Designing a minibinder for a DUF6922 domain-containing protein

The binder covers two neighboring surfaces of its target, a DUF6922 domain-containing protein from Bacteroidota. One is a loop and helix near the start of the chain, where aromatic side chains lie among charged ones. The other surrounds a tryptophan-bearing loop further along.

Target sequence: MKLAFEKYKGIHPGFILEHELKKRGIVKRQFAHSVNEHPQTFQAITKGQRKLPLELSFRIDEALNLEQGTMLFMQTFYEIAEYNKQHELSKPKIFHKLRPGLFWDTDINQIDWNKQSTAIIKRVFERGNKEEQQAIREYYGDRLVKKALS

Starting minibinder, 93 residues: MTQEEIQELKKQFKEFEATITRLLAEGDEEGAEEQMMEFLNFVFEVENFSRAEDDLDKLIELYDLWLDSKDSHKALRKIFKKKFNVKPLNQLN

Computed backbone of the complex, before any changes:
């Protein structure tokens, strides 16, 4: 079964909803009233500032003639994406100082920055810029970098 | 960002696809590798533009571009690895 909005998995469902209302020519304030939601709360949801509540999601599905559960799945996919994003922010600081293209040939999320240090150092000094090379020296230390490049 | 800038990003996406496809067909491993690196930088840049965009229609347009570019890069990476037997970084240690 193919869900509506499937390609927008990961976007806050409020953004998807506002886009769909514009596409259908539906006035947002009038729509909020039709699904028994306070306009100010509905506005916060469509701006991505509030979670799309379960019961409201069912009323939206019905009002837009969507398969039941459509907006709930989009909220769930958004929450999964936010969880993964927050866990990526726990990566070592060096990750954010390097262009991702340096590691185009592997899964960046699976890099072991300690065990693969020699390969990482070699890649950055072969393909990286001066700022990236300096960041690598700061992260691993000059002794380890010298050893890797010898 | 302006609509013109978004259209330029879409043009750059198609240029990456065409260039990498040609270089792979020519057997130019070094040229294709350089373009694959730049293409991944582009994929992350589009994601960042999408996350920073305040205009809803432009946000969705950029999000679509990001998804398409990410999928295209992944597909081209598979073709690259099959053709040239490239070892991933995590296999070198």
């Amino acid at each position: 079964m193919k869900l509506a909005f499937e390609k927008y998995k990961g976007i806050h469902p409020g953004f998807i909803l506002e886009h769909e209302l514009k596409k259908r020519g539906i006035v947002k304030r009038q729509f909020a009233h039709s699904v028994n939601e306070h306009p100010q709360t509905f506005q916060a949801i469509t701006k991505g500032q509030r979670k799309l509540p379960l019961e409201l999601s069912f009323r939206i599905d019905e009002a837009l003639n969507l398969e039941q559960g459509t907006m709930l799945f989009m909220q769930t996919f958004y929450e999964i994406a936010e969880y993964n994003k927050q866990h990526e922010l726990s990566k070592p600081k060096i990750f954010h100082k390097l262009r991702p293209g340096l590691f185009w040939d592997t899964d960046i999320n699976q890099i072991d920055w300690n065990k693969q240090s020699t390969a990482i150092i070699k890649r950055v000094f072969e393909r990286g810029n001066k700022e990236e090379q300096q960041a690598i020296r700061e992260y691993y230390g000059d002794r380890l970098v010298k050893k890797a490049l010898s | 960002m302006t609509q013109e800038e978004i259209q330029e990003l879409k043009k750059q996406f198609k240029e990456f696809e065409a260039t990498i496809t040609r270089l792979l067909a020519e057997g130019d491993e070094e040229g294709a590798e350089e373009q694959m690196m730049e293409f991944l930088n582009f994929v992350f840049e589009v994601e960042n533009f999408s996350r920073a965009e305040d205009d809803l229609d432009k946000l969705i347009e950029l999000y679509d571009l990001w998804l398409d570019s990410k999928d295209s890069h992944k597909a081209l990476r598979k073709i690259f690895k099959k053709k040239f037997n490239v070892k991933p970084l995590n296999q070198l240690n």

The binder's second helix lies against target Pro100, Gly101 and Trp104. Its third helix runs across target Tyr8, Ile11, Phe15 and His19, and its tail loop reaches target Phe103 and Gln116. All structures and binding effects described here are predicted by computer, and none is measured in a laboratory. Each round makes one or two substitutions in the binder and compares the variant with the parent sequence, meaning the best design so far.

Round 1. Does the M36L variant retain less predicted affinity for the target than the parent sequence?

Result: Yes, it is predicted to retain far less. Binder Met36, in the second helix, rests against target Trp104. With leucine there, no reliable model of the complex emerges. Both residues are hydrophobic, so the difference may be shape: flexible, unbranched methionine may fit against the ring in a way leucine cannot.

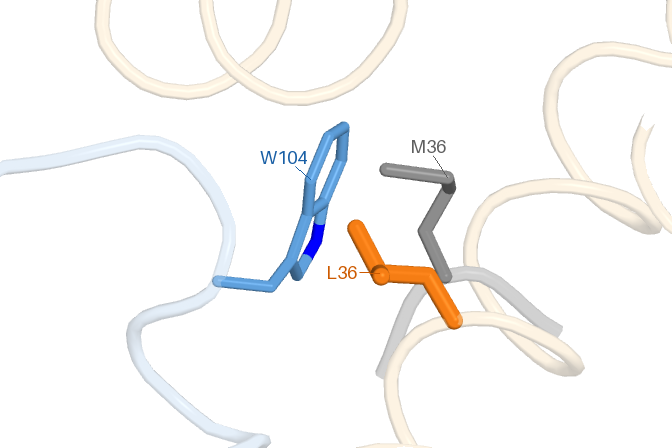
M36L laid onto the parent's pose beside target Trp104, with the old side chain gray, the new one orange and the target blue. These views use one predicted model apiece and draw its polar contacts as dashes; some don't hold up in repeat predictions, and the text doesn't count them.

Round 2. Might the N93L variant be expected to bind the target more poorly?

Result: Yes, much poorer binding is expected. Asn93, the binder's last residue, hydrogen-bonds to the backbone of target Lys115 and leans on target Gln116. The leucine variant cannot be placed with confidence. A wholly nonpolar side chain may be a poor match for these polar surroundings.

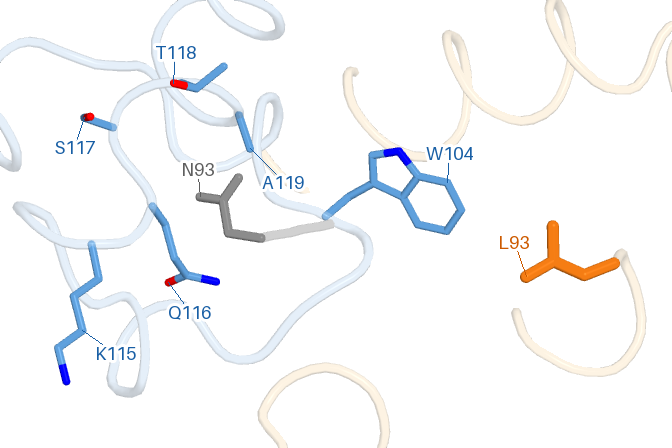
N93L laid onto the parent's pose, near target Lys115, Gln116 and Ala119.

Round 3. Is N93H likely to make the binder stickier toward the target?

Result: No, predicted binding is about unchanged. Binder His93 gives up the asparagine's contacts with target Lys115 and Gln116 and forms no lasting replacement. Those contacts therefore seem dispensable, and their loss alone cannot explain the leucine result. The parent sequence stays.

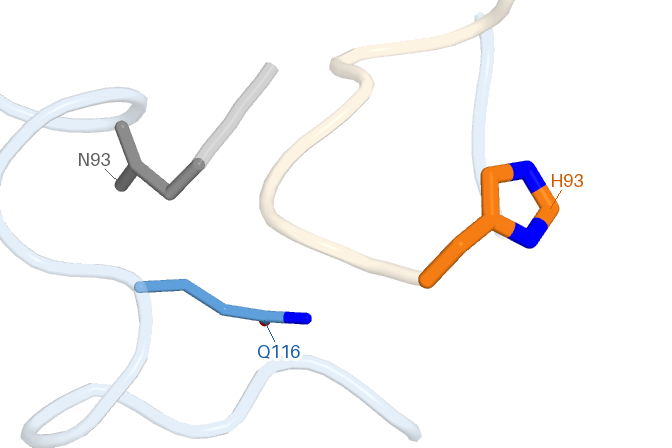
N93H near target Gln116, with the old binder laid onto the new pose.

Round 4. Does the M36V variant retain less predicted affinity than the parent sequence?

Result: Yes, its computed affinity is far lower. Where binder Met36 reaches target Trp104, valine offers a short side chain that branches next to the backbone, and the binding mode becomes uncertain. Together with M36L, this suggests that the site needs reach and flexibility as well as hydrophobicity.

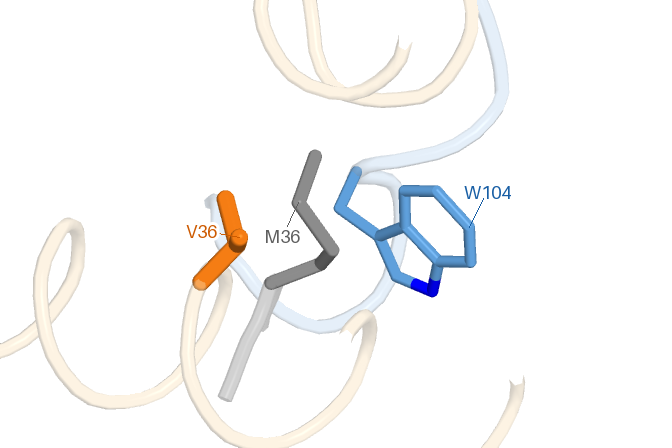
M36V laid onto the parent's pose beside target Trp104.

Round 5. Might the variant with Y63M and V86Y be expected to bind more poorly?

Result: Yes, it is expected to bind far more poorly. Binder Tyr63, in the third helix, sits against target Tyr8 and Ile11 and hydrogen-bonds to the backbone of target Lys9. Binder Val86, in the tail, only grazes target Asp105. The variant yields no dependable complex. Losing the tyrosine's ring and hydroxyl is a plausible cause, but the added bulk at position 86 could also contribute.

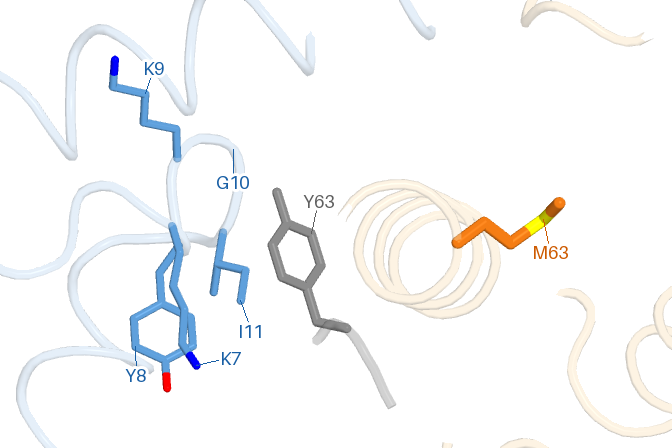
Y63M laid onto the parent's pose, with target Lys7 through Ile11.

Round 6. Are D64T and L67F together likely to make the binder stickier?

Result: No, it is predicted to be much less sticky. Binder Asp64 and Leu67 lie in the third helix, both just within reach of target Lys7, with Asp64 also brushing target Tyr8. The variant has no convincing placement, which such faint contacts do not explain. The lost negative charge, the larger ring or both could be responsible.

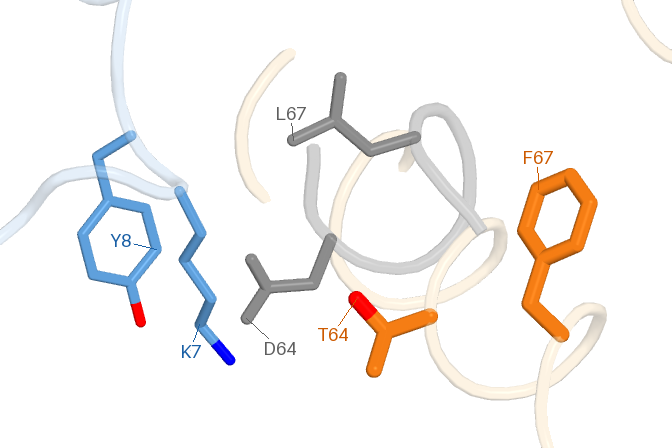
D64T and L67F laid onto the parent's pose beside target Lys7 and Tyr8.

Round 7. Does the Y63F variant retain less predicted affinity than the parent sequence?

Result: Yes, it is predicted to retain far less. Phenylalanine keeps the ring that meets target Tyr8 and Ile11 and lacks only the hydroxyl, yet the complex can no longer be modelled reliably. The hydrogen bond from binder Tyr63 to the target backbone therefore appears important. The starting design is still the parent sequence.

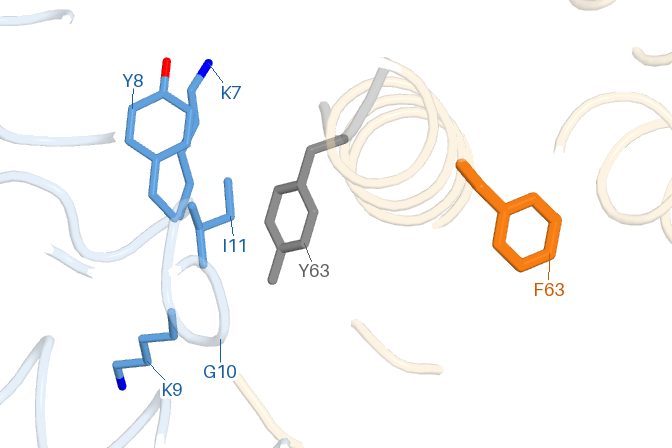
Y63F laid onto the parent's pose, with target Lys7 through Ile11.

Round 8. Might the L56S variant be expected to bind the target more poorly?

Result: No; it is expected to bind far better. Binder Leu56, early in the third helix, lies against target Phe15, Glu18 and His19. Serine keeps contact with the first two and hydrogen-bonds to target Glu18 and Lys22. A small hydroxyl-bearing residue probably suits these charged neighbors better than a hydrocarbon does. Elsewhere, binder Arg51 gains a salt bridge to target Glu82, and binder Leu67 settles against target Lys7. L56S is carried forward.

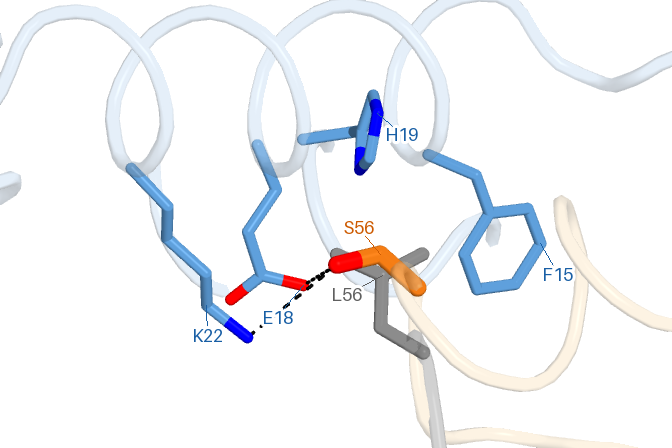
L56S with target Phe15, Glu18, His19 and Lys22.

Round 9. Is L40I likely to make the binder stickier toward the target?

Result: No, it is predicted to be less sticky. Binder Leu40, in the second helix, touches target Pro100, Gly101 and Trp104. Isoleucine keeps the last two but loses the proline. The side chains are the same size, so moving the branch toward the backbone presumably spoils the fit. Leucine stays.

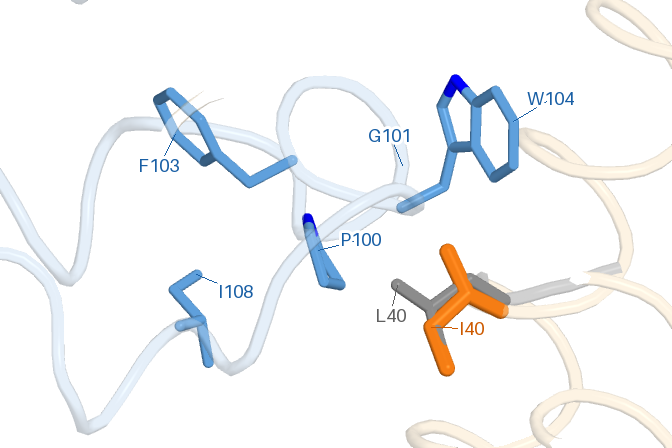
L40I with target Pro100, Gly101, Phe103, Trp104 and Ile108.

Round 10. Does the E33I variant retain less predicted affinity than the parent sequence?

Result: No, it is predicted to hold more. Binder Glu33, in the second helix, lies on target Trp104 and forms a salt bridge with target Arg127. Isoleucine packs against both, while binder Glu30 takes over the salt bridge. Binder Arg77 shifts its packing from target Trp104 to Thr106, which binder Pro88 now also meets. A nonpolar side chain may be a better neighbor for the tryptophan ring. E33I joins L56S in the parent sequence.

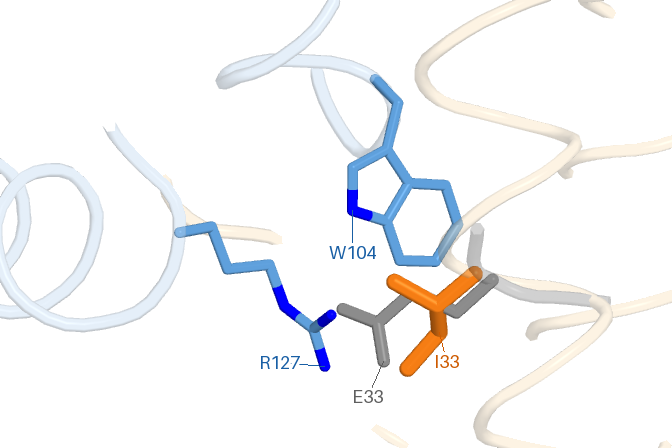
E33I with target Trp104 and Arg127.

Round 11. Might the D54K variant be expected to bind more poorly?

Result: No; similar binding is expected. Binder position 54, in the loop before the third helix, makes only glancing contact with target Phe15 and Lys47 as either aspartate or lysine. It seems too peripheral for a charge reversal to matter, and the substitution is not kept.

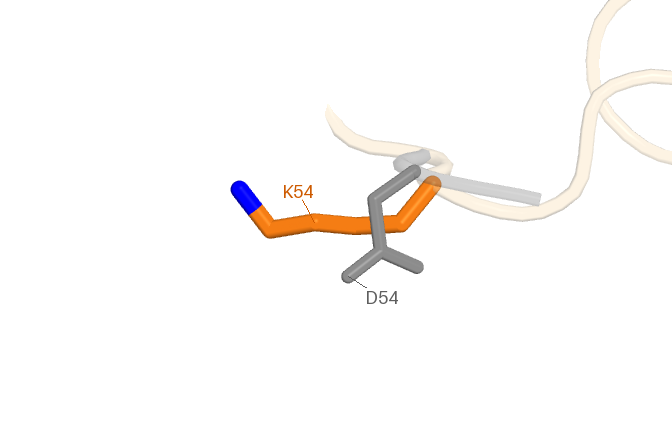
D54K, with no target residue close enough to be drawn.

Round 12. Are D64A and L89G together likely to make the binder stickier?

Result: No, it is predicted to be far less sticky. In the current parent sequence, binder Asp64 forms a salt bridge with target Lys7 and both touches and hydrogen-bonds to target Tyr8. Binder Leu89, in the tail, nestles among target Phe103, Thr106, Ile111, Ala119, Ile120 and Arg123, while its backbone bonds to target Asp105. The variant gives no trustworthy bound structure. Alanine removes a charged group, and glycine would empty a largely hydrophobic pocket and loosen the tail. Either could account for the loss.

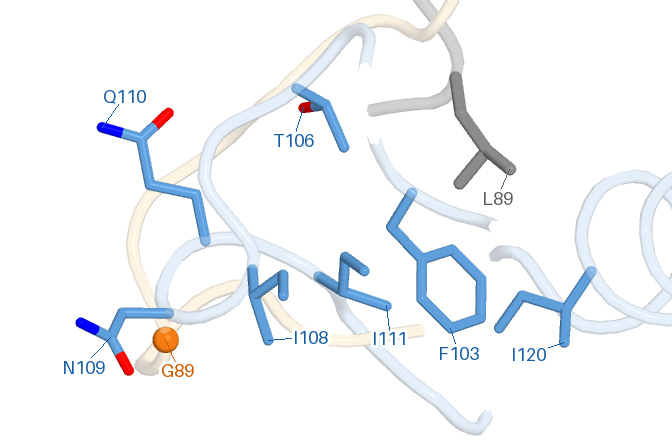
L89G laid onto the parent's pose, among target Phe103, Thr106, Ile111 and Ile120.

Round 13. Does the I33R variant retain less predicted affinity than the parent sequence?

Result: Yes, it is predicted to retain less. Like isoleucine, binder Arg33 lies against target Trp104 and Arg127, but it brings two positive charges close together. Binder Arg77 shifts back from target Thr106 to Trp104, and binder Leu89 loses its contact with target Arg123 and its backbone bond to target Asp105. Repulsion, these rearrangements or both may be costly in this parent sequence. Isoleucine stays.

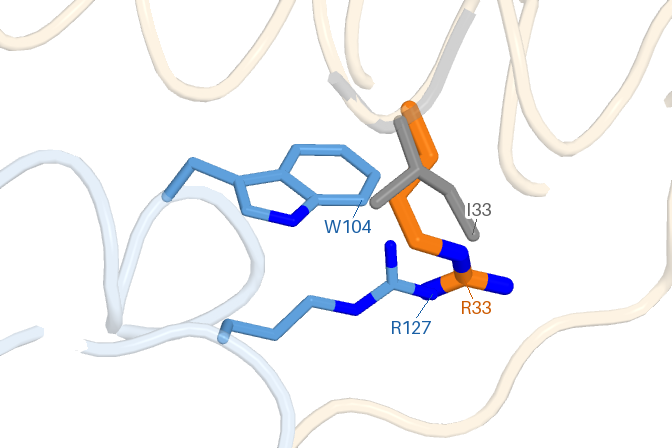
I33R with target Trp104 and Arg127.

Round 14. Might the variant with L59K and K81L be expected to bind more poorly?

Result: No; better binding is expected. Both positions are in the binder's third helix. Lys59 lies against target Ile11 and Phe15 as leucine does, presumably through its hydrocarbon stem. Binder Lys81 has no stable target contact in the parent sequence, and Leu81 only skims target Asp105. Binder Leu40 loses touch with target Trp104, and target Thr106 loses its packing with binder Leu89 and a backbone hydrogen bond with binder Asn90. These contacts do not explain the gain, and neither substitution can be credited alone. Both are carried forward.

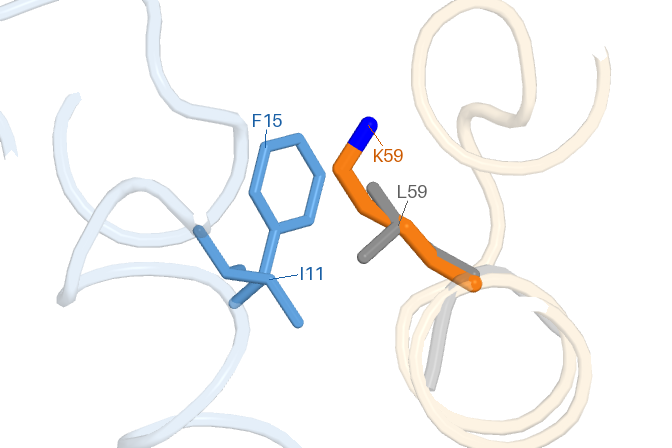
L59K with target Ile11 and Phe15.

Round 15. Is I33R likely to make this new parent sequence stickier toward the target?

Result: No, predicted binding is about unchanged. Binder Arg33 keeps contact with target Trp104 and sits near the like charge of target Arg127, without isoleucine's packing against it. Binder Leu40 regains target Trp104, which may compensate. Compared with round 13, this suggests that the cost of arginine depends on the rest of the binder. Isoleucine stays.

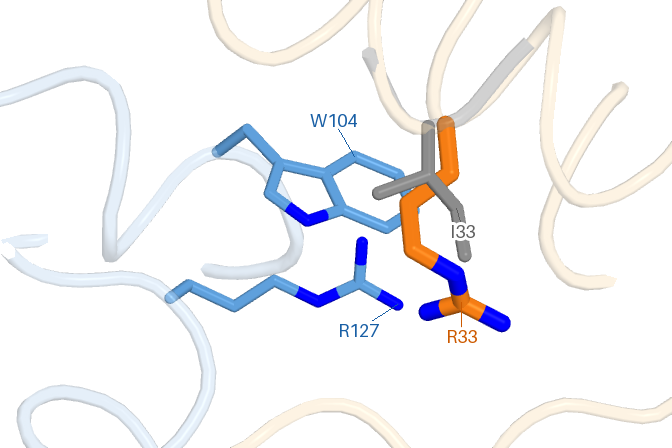
I33R beside target Trp104 and Arg127.

Round 16. Does the N90S variant retain less predicted affinity than the parent sequence?

Result: No, it is predicted to retain about the same. Binder Asn90, in the tail, hydrogen-bonds to target Thr106 and Gln110, and through its backbone to target Gln116. Serine keeps the bonds to Thr106 and Gln116 and simply rests against Gln110. The smaller polar residue seems to do much the same job, and the parent sequence is unchanged.

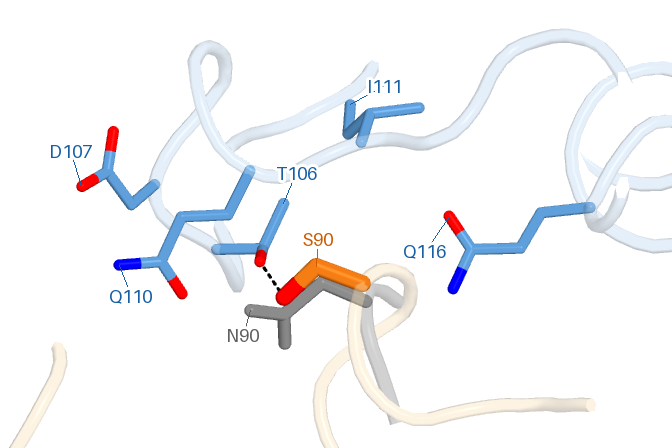
N90S with target Thr106, Gln110 and Gln116.

Round 17. Might the E30R variant be expected to bind more poorly?

Result: No; binding is predicted to be similar. Binder Glu30, in the second helix, pairs with target Arg127, whereas arginine finds no lasting partner. Binder Ile33 also loses contact with target Arg127. The salt bridge apparently adds little, perhaps because water competes for both charges. Glutamate stays.

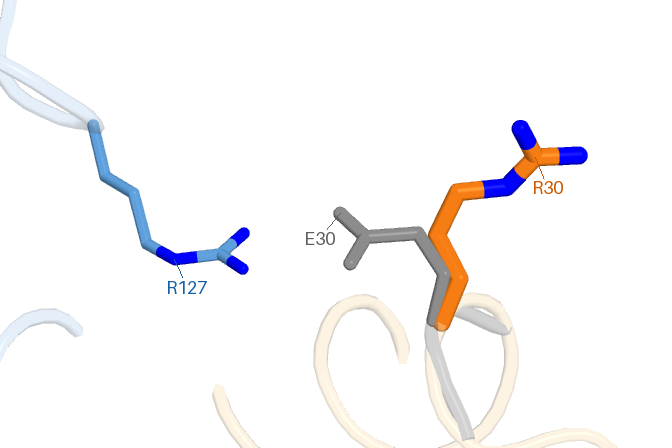
E30R with target Arg127.

Round 18. Is N93T likely to make the binder stickier toward the target?

Result: No, its predicted stickiness is about the same. In this parent sequence, binder Asn93 only brushes target Lys115, Gln116, Thr118 and Ala119, and threonine brushes all of these but Gln116. As with histidine, a polar replacement seems acceptable at the chain's end. The substitution is not kept.

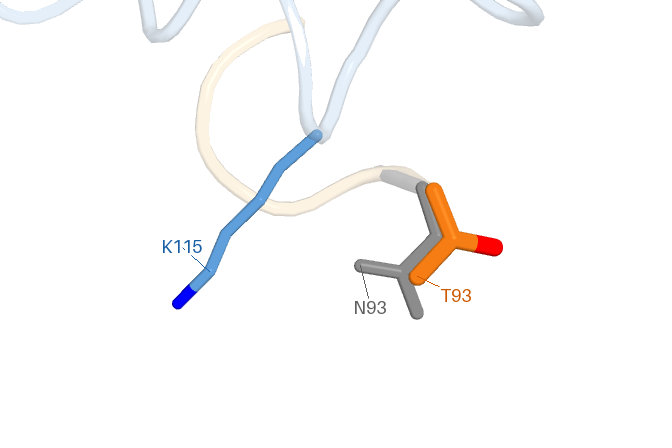
N93T with target Lys115.

The best design overall is the variant from round 14. It carries E33I, L56S, L59K and K81L, has a confidently modelled interface, and is predicted to bind far better than the starting design.

Final sequence: MTQEEIQELKKQFKEFEATITRLLAEGDEEGAIEQMMEFLNFVFEVENFSRAEDDSDKKIELYDLWLDSKDSHKALRKIFLKKFNVKPLNQLN

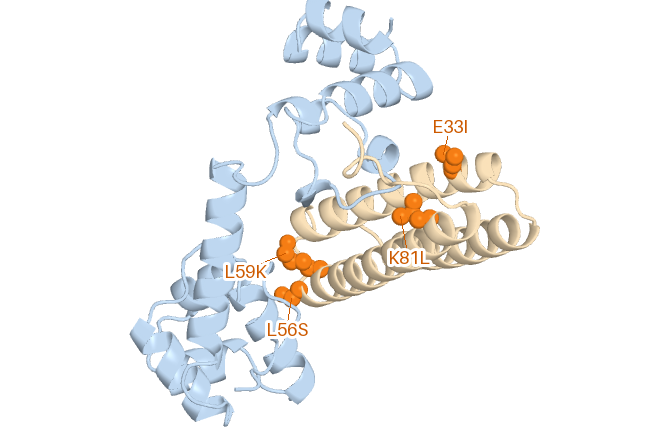
The whole final complex, with the target pale blue, the binder pale orange and the side chains that differ from the start as orange spheres.

Around target Trp104, the predictions favor hydrophobic side chains of particular shapes on the binder's second helix: isoleucine at 33, methionine at 36, and leucine at 40, reaching target Pro100. Binder Met37, Asn41 and Phe44 share this surface but are untested.

Along the third helix, they favor a small hydrogen-bonding residue at binder position 56, facing target Glu18, and tyrosine at 63, with its ring against target Tyr8 and Ile11 and its hydroxyl at the loop's backbone. Binder Lys59 and Leu81 are favored as a pair. Binder Asp64 and Leu67, beside target Lys7, and binder Leu89, in the pocket by target Phe103, look worth keeping, though the evidence comes only from double substitutions. Binder positions 30, 54 and 90 tolerate the replacements tried, and 93 tolerates the polar ones.

The predictions argue against leucine or valine at binder position 36, isoleucine at 40, leucine at 56 or 93, and loss of the hydroxyl at 63. Arginine at 33, next to target Arg127, is at best neutral. Overall, they favor closely fitted nonpolar side chains by the target's tryptophan and hydrogen-bonding partners where it presents charged groups or exposed backbone.